# Substitutions in a nanobody against a Verrucomicrobiota response regulator

The target is a response regulator from Verrucomicrobiota, possibly a single domain of the protein.

Target sequence: MNKRKILVIDDEEGFTRLVKLNLEKTGRFEVKAENDALRCLQTARDFQPDLILLDIVMPGKDGGEVLAELQQDLALKDVPVIFLTATVTLKGVEAQGGFIRDMPFLAKPVDPKTLVRRIEEELEHSGR

Starting nanobody, numbered sequentially along the chain: QVQLVESGGGLVQPGGSLRLSCVASGFIDESDSINWFRQAPGKEREFVAGVIGIVDKTYYADSVKGRFTVSRDDAKNTVYLQMNSLKPEDTGVYYCKRSNFLTMEYLWGQGTQVTVSS

Computed backbone of the complex, before any changes:
């Protein structure tokens, strides 16, 4: 079985549970959810994901800080990341003229077919 | 060099109140998030309360909801933590943290001691 490993980091437990269910239903992914931004680096090290879905707005530590921590880790720095962000947050990013550090992003809510397609595109771009 | 300075800590009896301030030496605007953390001796830092900038929402740990209020005064580069109905378990060093994911700037203050005891 050649399932790709997806880590979803988002403080909203209902959202991560739904993402996990929808992605695993395809039979193509193994998904780990992390709801505590403060633990995400250790969870990523333990899980060794092929791709990370990362929320921007989280209490205590935002997605930008998590991304910075992942990029400092030799084993994790090349793992592709897709930001997941609320429409309000996305409008703020667009108003300031671009993508956060040129990273791909998706607006929440995202339908499962769009999410799968974008994950597969990013895995293909990274050669994973 | 940008710094965050917490103040307003002290010794207070259970049921009392304190107001903490977090003053930034640099500019703070609506894109910044300011979070309060606390650390009791021998324990890890824990999230207490904060304002998350770009969405302009406040968040509270369950242990402090209804008792603590976070607010900001951007003209003074200051974020406040109003702590009411204090309990001995609120004792610890309180830190503010400034975060801005648009500029990738993350900064901790030095902390202020809060002690709740009779």
């Amino acid at each position: 079985m050649n399932k790709r490993k997806i880590l979803v980091i988002d403080d909203e437990e209902g959202f991560t549970r739904l993402v996990k269910l929808n992605l695993e239903k395809t039979g193509r992914f193994e998904v780990k959810a992390e709801n505590d931004a403060l633990r995400c680096l250790q969870t990523a090290r333990d899980f060794q994901p092929d791709l990370i879905l990362l929320d921007i707005v989280m209490p205590g530590k935002d997605g930008g800080e998590v991304l910075a921590e992942l990029q400092q880790d030799l084993a994790l720095k090349d793992v592709p990341v897709i930001f997941l962000t609320a429409t309000v947050t996305l409008k703020g990013v667009e108003a300031q003229g671009g993508f956060i550090r040129d990273m791909p992003f998706l607006a929440k809510p995202v339908d499962p077919k769009t999410l799968v397609r974008r994950i597969e595109e990013e895995l293909e771009h990274s050669g994973r | 060099q940008v710094q965050l300075v917490e103040s307003g800590g002290g010794l207070v009896q259970p049921g009392g109140s304190l107001r903490l301030s977090c003053v930034a030496s640099g500019f703070i605007d609506e894109s910044d998030s300011i979070n309060w953390f606390r650390q009791a001796p021998g324990k890890e830092r824990e999230f207490v309360a904060g304002v998350i900038g770009i969405v302009d929402k406040t968040y509270y740990a369950d242990s402090v909801k209804g008792r603590f209020t976070v607010s900001r005064d951007d003209a003074k580069n200051t974020v406040y933590l109003q702590m009411n109905s204090l309990k001995p378990e609120d004792t610890g060093v309180y830190y503010c943290k400034r975060s801005n994911f648009l500029t990738m700037e993350y900064l901790w203050g030095q902390g202020t001691q809060v002690t709740v005891s009779s």

All structures here are computed, and every verdict on binding comes from assessing those models, with nothing measured.

1. Phe101Gly/Tyr106Lys is predicted to be severely damaging. In the starting design, CDR3 residue Phe101 rests against target Ile56, Asp62, Gly64 and Ile100, while Tyr106 hydrogen-bonds to target Asp62 and the Glu65 backbone. The variant gives up both aromatic rings and cannot be placed reliably on the target. Either loss could be responsible, and the starting design remains the incumbent.

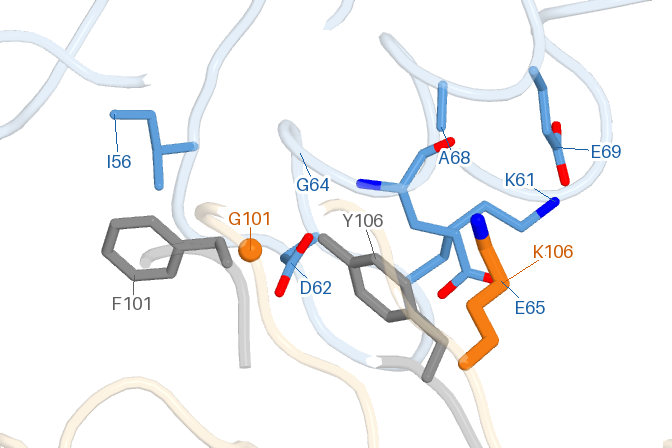
Phe101Gly/Tyr106Lys laid onto the earlier pose near target Ile56, Asp62 and Glu65, with old side chains gray, new ones orange and target residues blue. Only one of the repeated predictions is pictured each time, with dashes for its possible hydrogen bonds; the description keeps to bonds found in a majority of the models.

2. Met104Phe underperforms the incumbent in silico. The binder's Met104, in CDR3, lies against Gly64 in a target helix. Methionine can bend to follow a surface, which a rigid ring may do less well, although the variant's pose is too uncertain to confirm this.

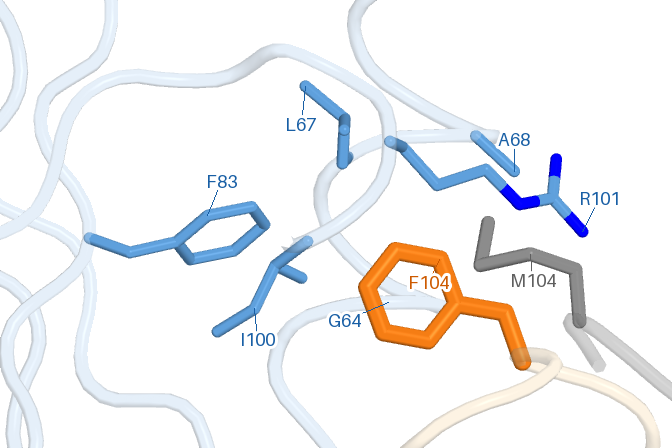
Met104Phe beside target Gly64, Phe83 and Ile100.

3. Lys97Thr is predicted to weaken binding greatly. From CDR3, Lys97 forms a salt bridge with target Glu65 and a hydrogen bond to the backbone of target Gly60. No dependable pose emerges with threonine, which is uncharged and probably too short to reach these partners.

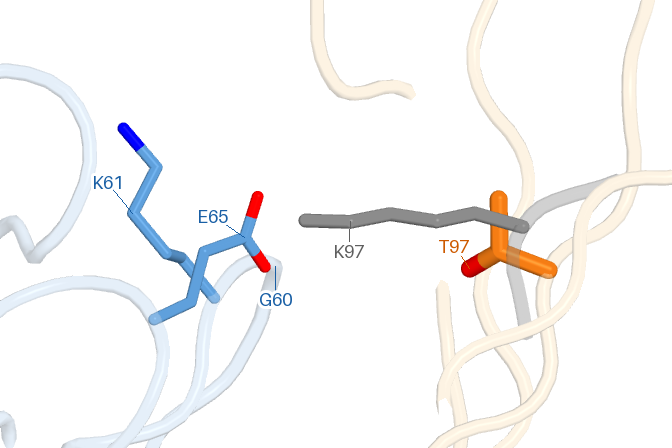
Lys97Thr with target Gly60, Lys61 and Glu65.

4. With Tyr106Arg, the nanobody is predicted to bind far worse. A positive charge might seem suited to target Asp62 and Glu65, yet the model finds no settled arrangement. Tyrosine both lies against these residues and hydrogen-bonds to them, so its ring and hydroxyl probably offer a fit that charge cannot replace.

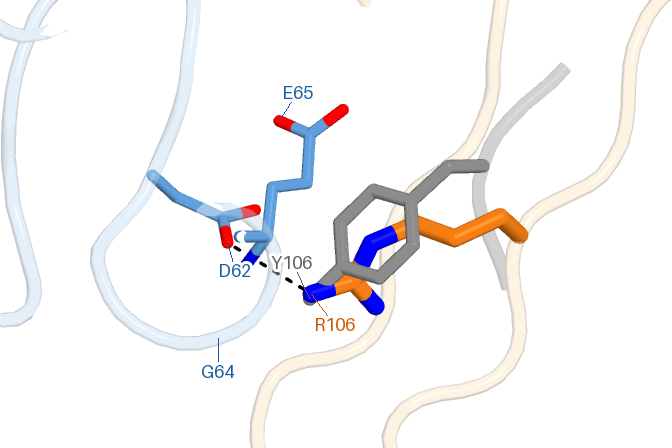
Tyr106Arg next to target Asp62, Gly64 and Glu65.

5. Val55Thr, in CDR2, is predicted to bind worse. The binder's valine makes a nonpolar contact with target Val57. Threonine has nearly the same shape but trades a methyl for a hydroxyl, which may suit a greasy neighbor poorly. The resulting pose is uncertain, so this remains an inference.

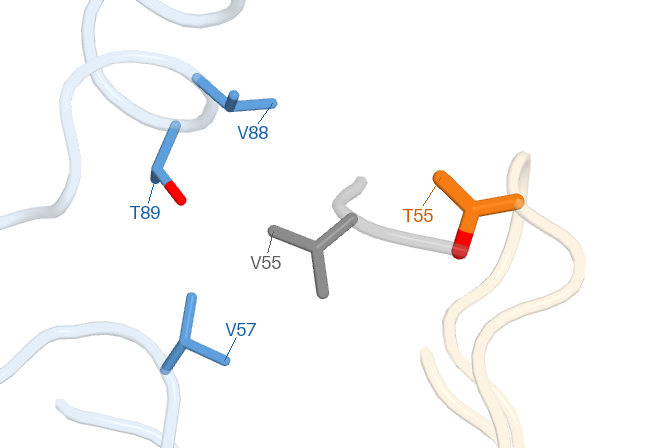
Val55Thr laid onto the earlier pose near target Val57, Val88 and Thr89.

6. Ser99Arg/Phe101His underperforms by a wide margin in silico and lacks a trustworthy pose. Ser99, in CDR3, only grazes target Asp62 and Glu65, and arginine demands much more room. Histidine keeps a ring at binder position 101, but a more polar one that may suit target Ile56 and Ile100 less well. The two effects cannot be separated.

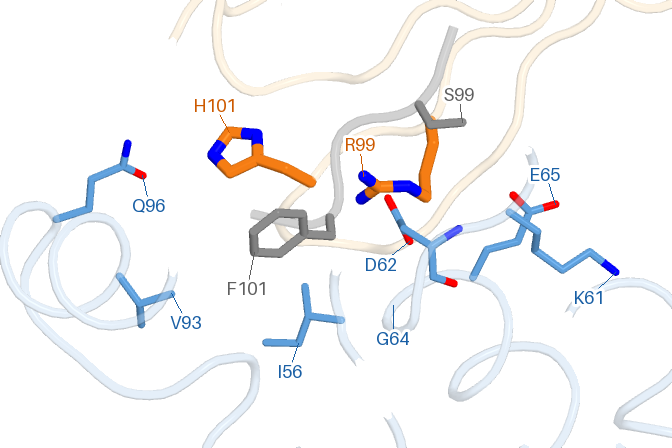
Ser99Arg/Phe101His laid onto the earlier pose near target Ile56, Asp62 and Glu65.

7. Ser99Asn/Tyr106Lys is predicted to be highly damaging. The binder again loses the tyrosine that engages target Asp62 and Glu65, and its placement becomes unreliable. That loss is a plausible cause, given the result for arginine alone at this position, though Asn99 may contribute.

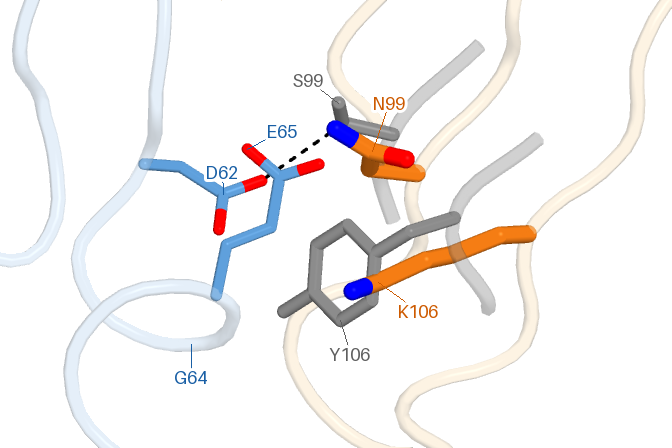
Ser99Asn/Tyr106Lys beside target Asp62, Gly64 and Glu65.

8. Met104Trp is predicted to weaken binding. Like phenylalanine, tryptophan replaces the flexible chain lying against target Gly64 with a stiff, bulky group, and no clear pose results. Added hydrophobic surface does not appear to pay off here.

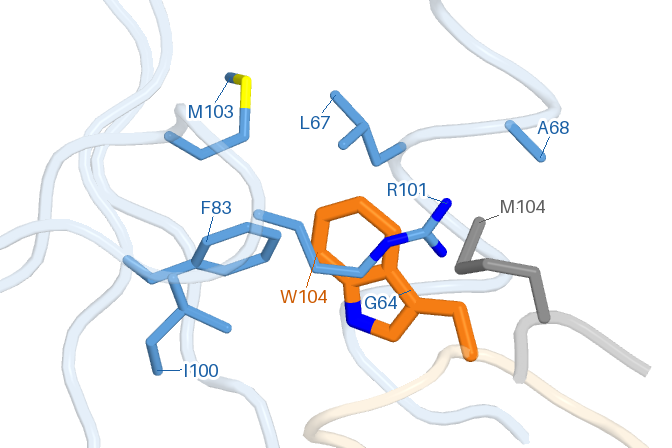
Met104Trp among target Gly64, Phe83, Ile100 and Arg101.

9. For Val55Lys/Tyr59Asn, the prediction is much worse binding. Both substitutions alter CDR2, where Val55 meets target Val57 and Tyr59 leans on target Pro59. A charge and a short amide are probably poor partners for these nonpolar side chains, but without a credible pose the cost cannot be assigned to either.

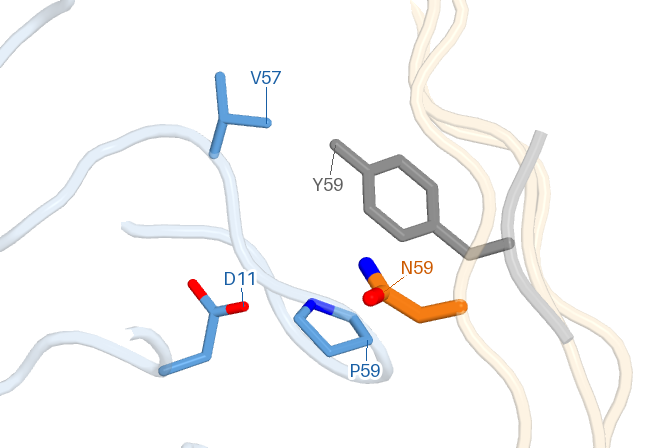
The Tyr59Asn substitution near target Asp11, Val57 and Pro59.

10. Leu102Ile outperforms the incumbent in silico. This CDR3 residue contacts Val93 and Gln96 on a target helix both before and after the substitution, while the neighboring binder Phe101 now also reaches target Val93. Moving the branch closer to the backbone may seat the loop more snugly while preserving its nonpolar character. The variant becomes the incumbent.

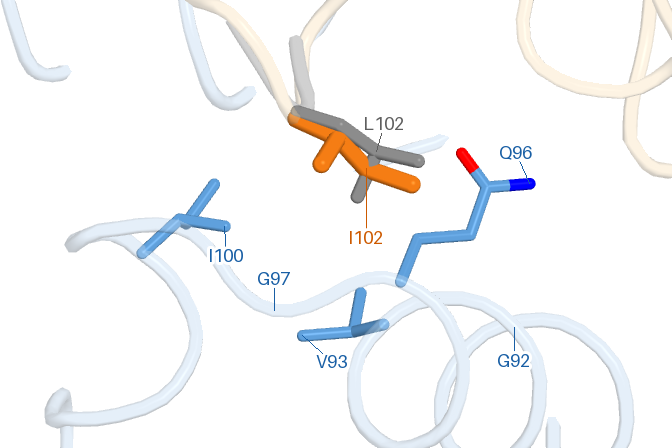
Leu102Ile against target Val93, Gln96 and Ile100.

11. Asn35Phe, in CDR1, is predicted to be advantageous. Asparagine touches only target Gly60, whereas phenylalanine covers Pro59 too, plausibly because proline and glycine offer a good resting place for a flat ring. Binder Ile52 gains contact with target Met58, and Phe101 gains a backbone hydrogen bond to target Asp62, although binder Ile54 loses touch with target Gly92. Phe35 joins Ile102 in the incumbent.

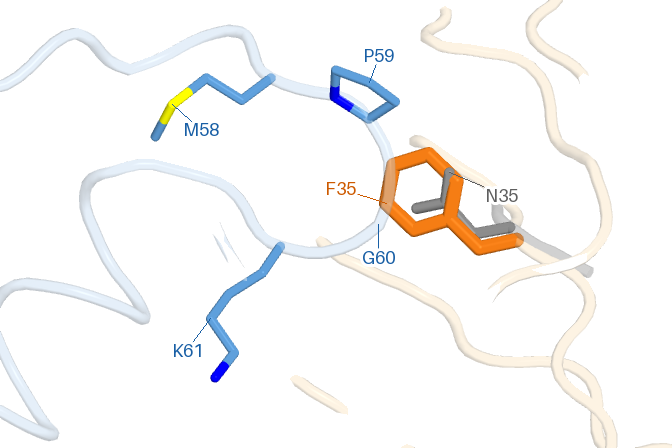
Asn35Phe beside target Met58, Pro59, Gly60 and Lys61.

12. Tyr59Gly/Tyr106Leu is predicted to weaken binding sharply, and its pose is unresolved. Glycine leaves no side chain to meet target Pro59, and leucine has no hydroxyl to offer target Asp62. Either change could account for the decline.

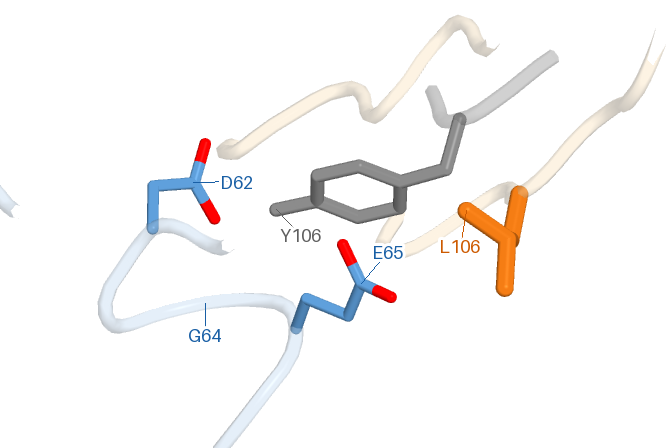
The Tyr106Leu substitution near target Asp62, Gly64 and Glu65.

13. Met104Phe, now made in the improved incumbent, underperforms badly in silico. The ring keeps methionine's contacts with target Gly64 and Ile100 and adds Ile56, Phe83 and Arg101. However, binder Phe101 loses both its packing and its backbone hydrogen bond with target Asp62, and Tyr106 loses its hydrogen bond to the same residue. The bulky ring seems to win its contacts by displacing more valuable ones.

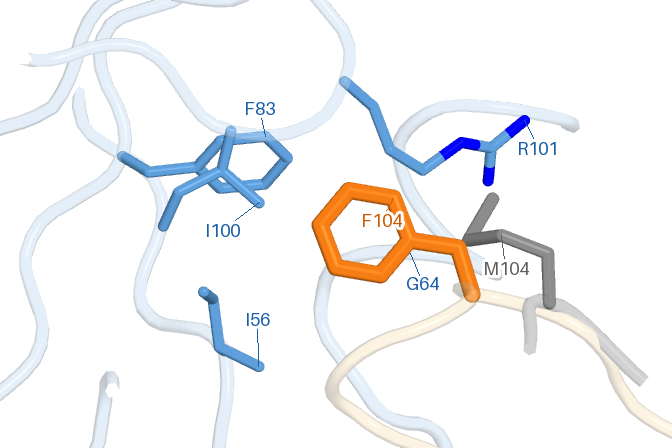
Met104Phe among target Ile56, Gly64, Phe83, Ile100 and Arg101.

14. Tyr59Phe is predicted to be very damaging. Only a hydroxyl is removed from the binder ring that meets target Pro59, yet the complex is no longer modelled with confidence. The tyrosine's contacts include no hydrogen bond to the target, so they do not explain the result.

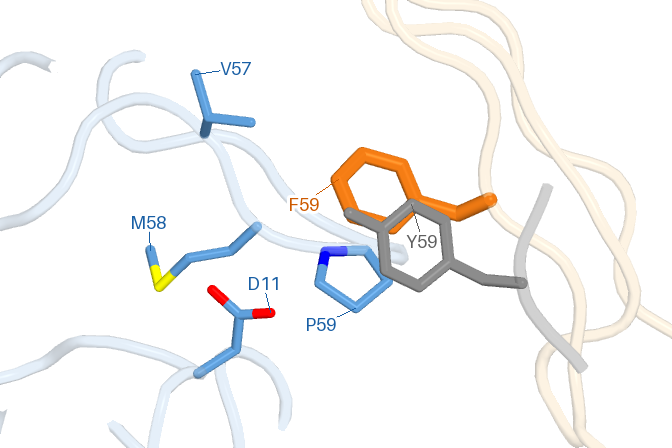
Tyr59Phe near target Asp11, Val57 and Pro59.

15. Lys97His is predicted to bind worse than the incumbent. Histidine hydrogen-bonds to target Glu65, and binder Ser99 picks up a hydrogen bond to target Asp62, but the salt bridge and the bond to the target's Gly60 backbone disappear. As with threonine, a shorter and largely uncharged side chain seems unable to do lysine's job.

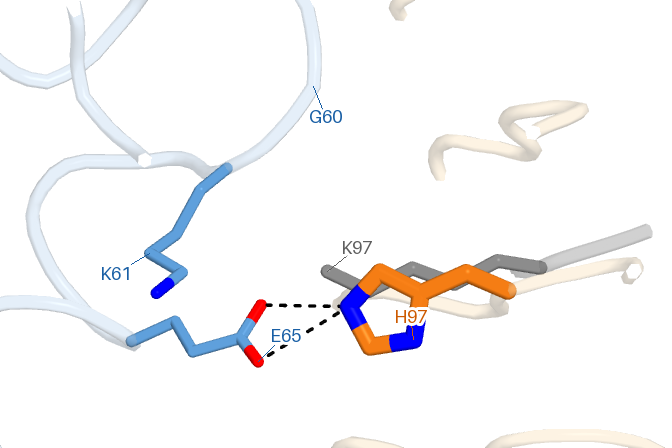
Lys97His with target Gly60, Lys61 and Glu65.

16. Glu30Ser/Ile52Thr is predicted to strengthen binding. In CDR1, Glu30 has no consistent target contact, and serine just brushes target Gln96. In CDR2, Thr52 keeps contact with target Val57 but gives up Met58. Binder Ile54 now settles against target Thr89, Gly92 and Val93, while Phe101 leaves Thr89. A smaller residue at position 52 may let CDR2 shift toward this helix, but neither substitution is tested alone. Both pass into the incumbent.

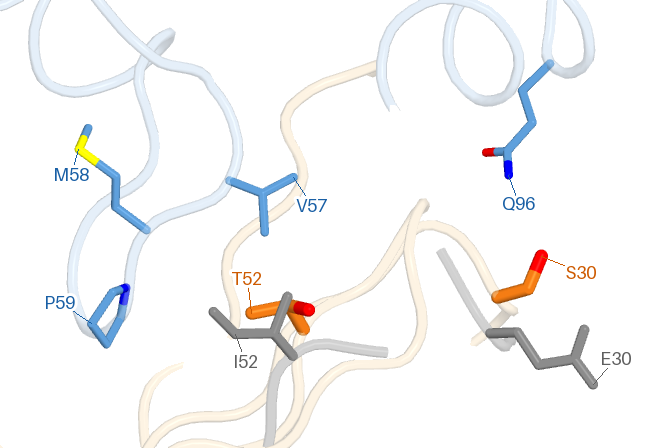
Glu30Ser/Ile52Thr with target Val57, Met58, Pro59 and Gln96.

17. Ser30Ala/Gly53Pro underperforms in silico. Alanine retains serine's marginal contact with target Gln96. In CDR2, proline loses the light touch that Gly53 has on target Val57, and binder Val55 parts from target Thr89. Proline's restricted backbone may reshape the loop, although an effect of Ala30 cannot be excluded.

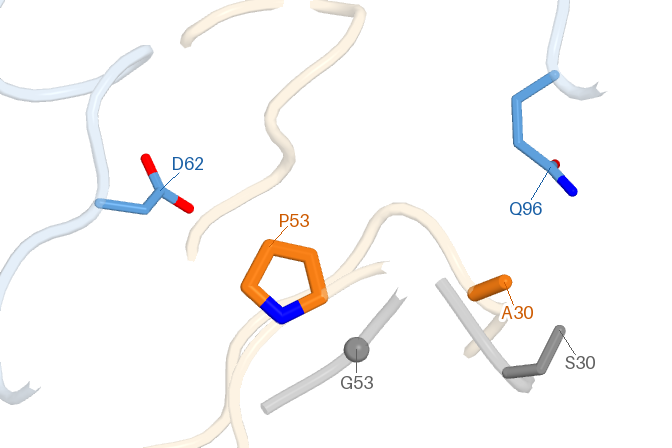
Ser30Ala/Gly53Pro with target Asp62 and Gln96.

18. Tyr59Gln is predicted to weaken binding. Glutamine still touches target Pro59, binder Ser99 gains a hydrogen bond to target Asp62, and Met104 reaches target Leu67 and Ala68. In exchange, binder Phe35 loses target Pro59, Ile54 loses target Thr89, and Phe101 loses its backbone bond to target Asp62. Tyrosine may help hold the whole binder in position, in a way that neither glutamine nor phenylalanine reproduces.

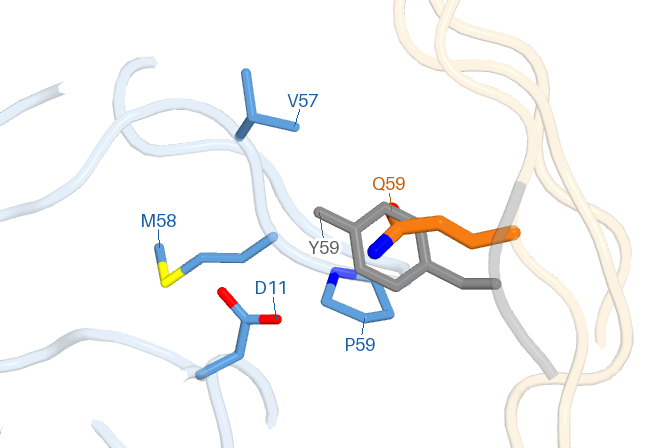
Tyr59Gln near target Asp11, Val57 and Pro59.

The best design overall is variant 16, which carries Glu30Ser/Asn35Phe/Ile52Thr/Leu102Ile. It has a confidently modelled interface and is predicted to bind far better than the starting nanobody.

Final sequence: QVQLVESGGGLVQPGGSLRLSCVASGFIDSSDSIFWFRQAPGKEREFVAGVTGIVDKTYYADSVKGRFTVSRDDAKNTVYLQMNSLKPEDTGVYYCKRSNFITMEYLWGQGTQVTVSS

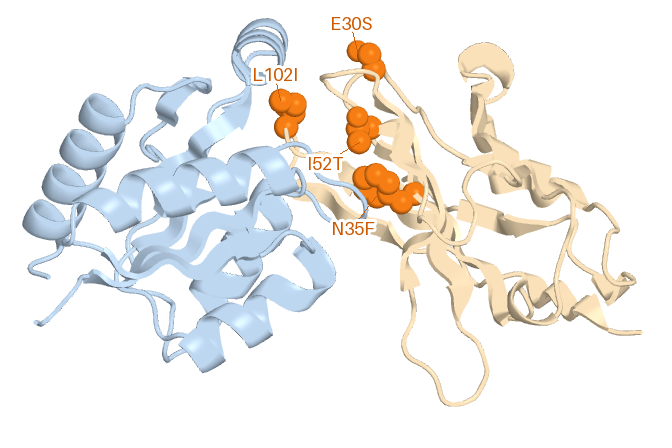
The final complex, with the target pale blue, the binder pale orange and side chains that differ from the start as orange spheres.

The predictions favor a binder that covers the target's Pro59 and Gly60 with aromatic rings. Phe35 and framework residues Phe37 and Phe47 do this, together with Tyr59, where every replacement tried fares worse. At the target's acidic Asp62 and Glu65, the models prefer specific partners: a long, positive Lys97 for the salt bridge, and Tyr106 for combined packing and hydrogen bonding.

Binder Phe101 sits among target Ile56, Phe83, Val93 and Ile100 while its backbone bonds to target Asp62. A large nonpolar ring appears suitable, although this position is only ever changed alongside another. The target surface from Val88 to Gln96 is met by branched aliphatic side chains at binder positions 54, 55 and 102, and the models favor the small polar pair of Ser30 and Thr52, taken together.

The predictions argue against bulky rings in place of the flexible Met104, a positive charge in place of Tyr106, shorter residues at position 97, polarity at position 55 and, less certainly, proline at position 53. Above all, they favor new contacts that leave the existing bonds to target Gly60, Asp62 and Glu65 intact.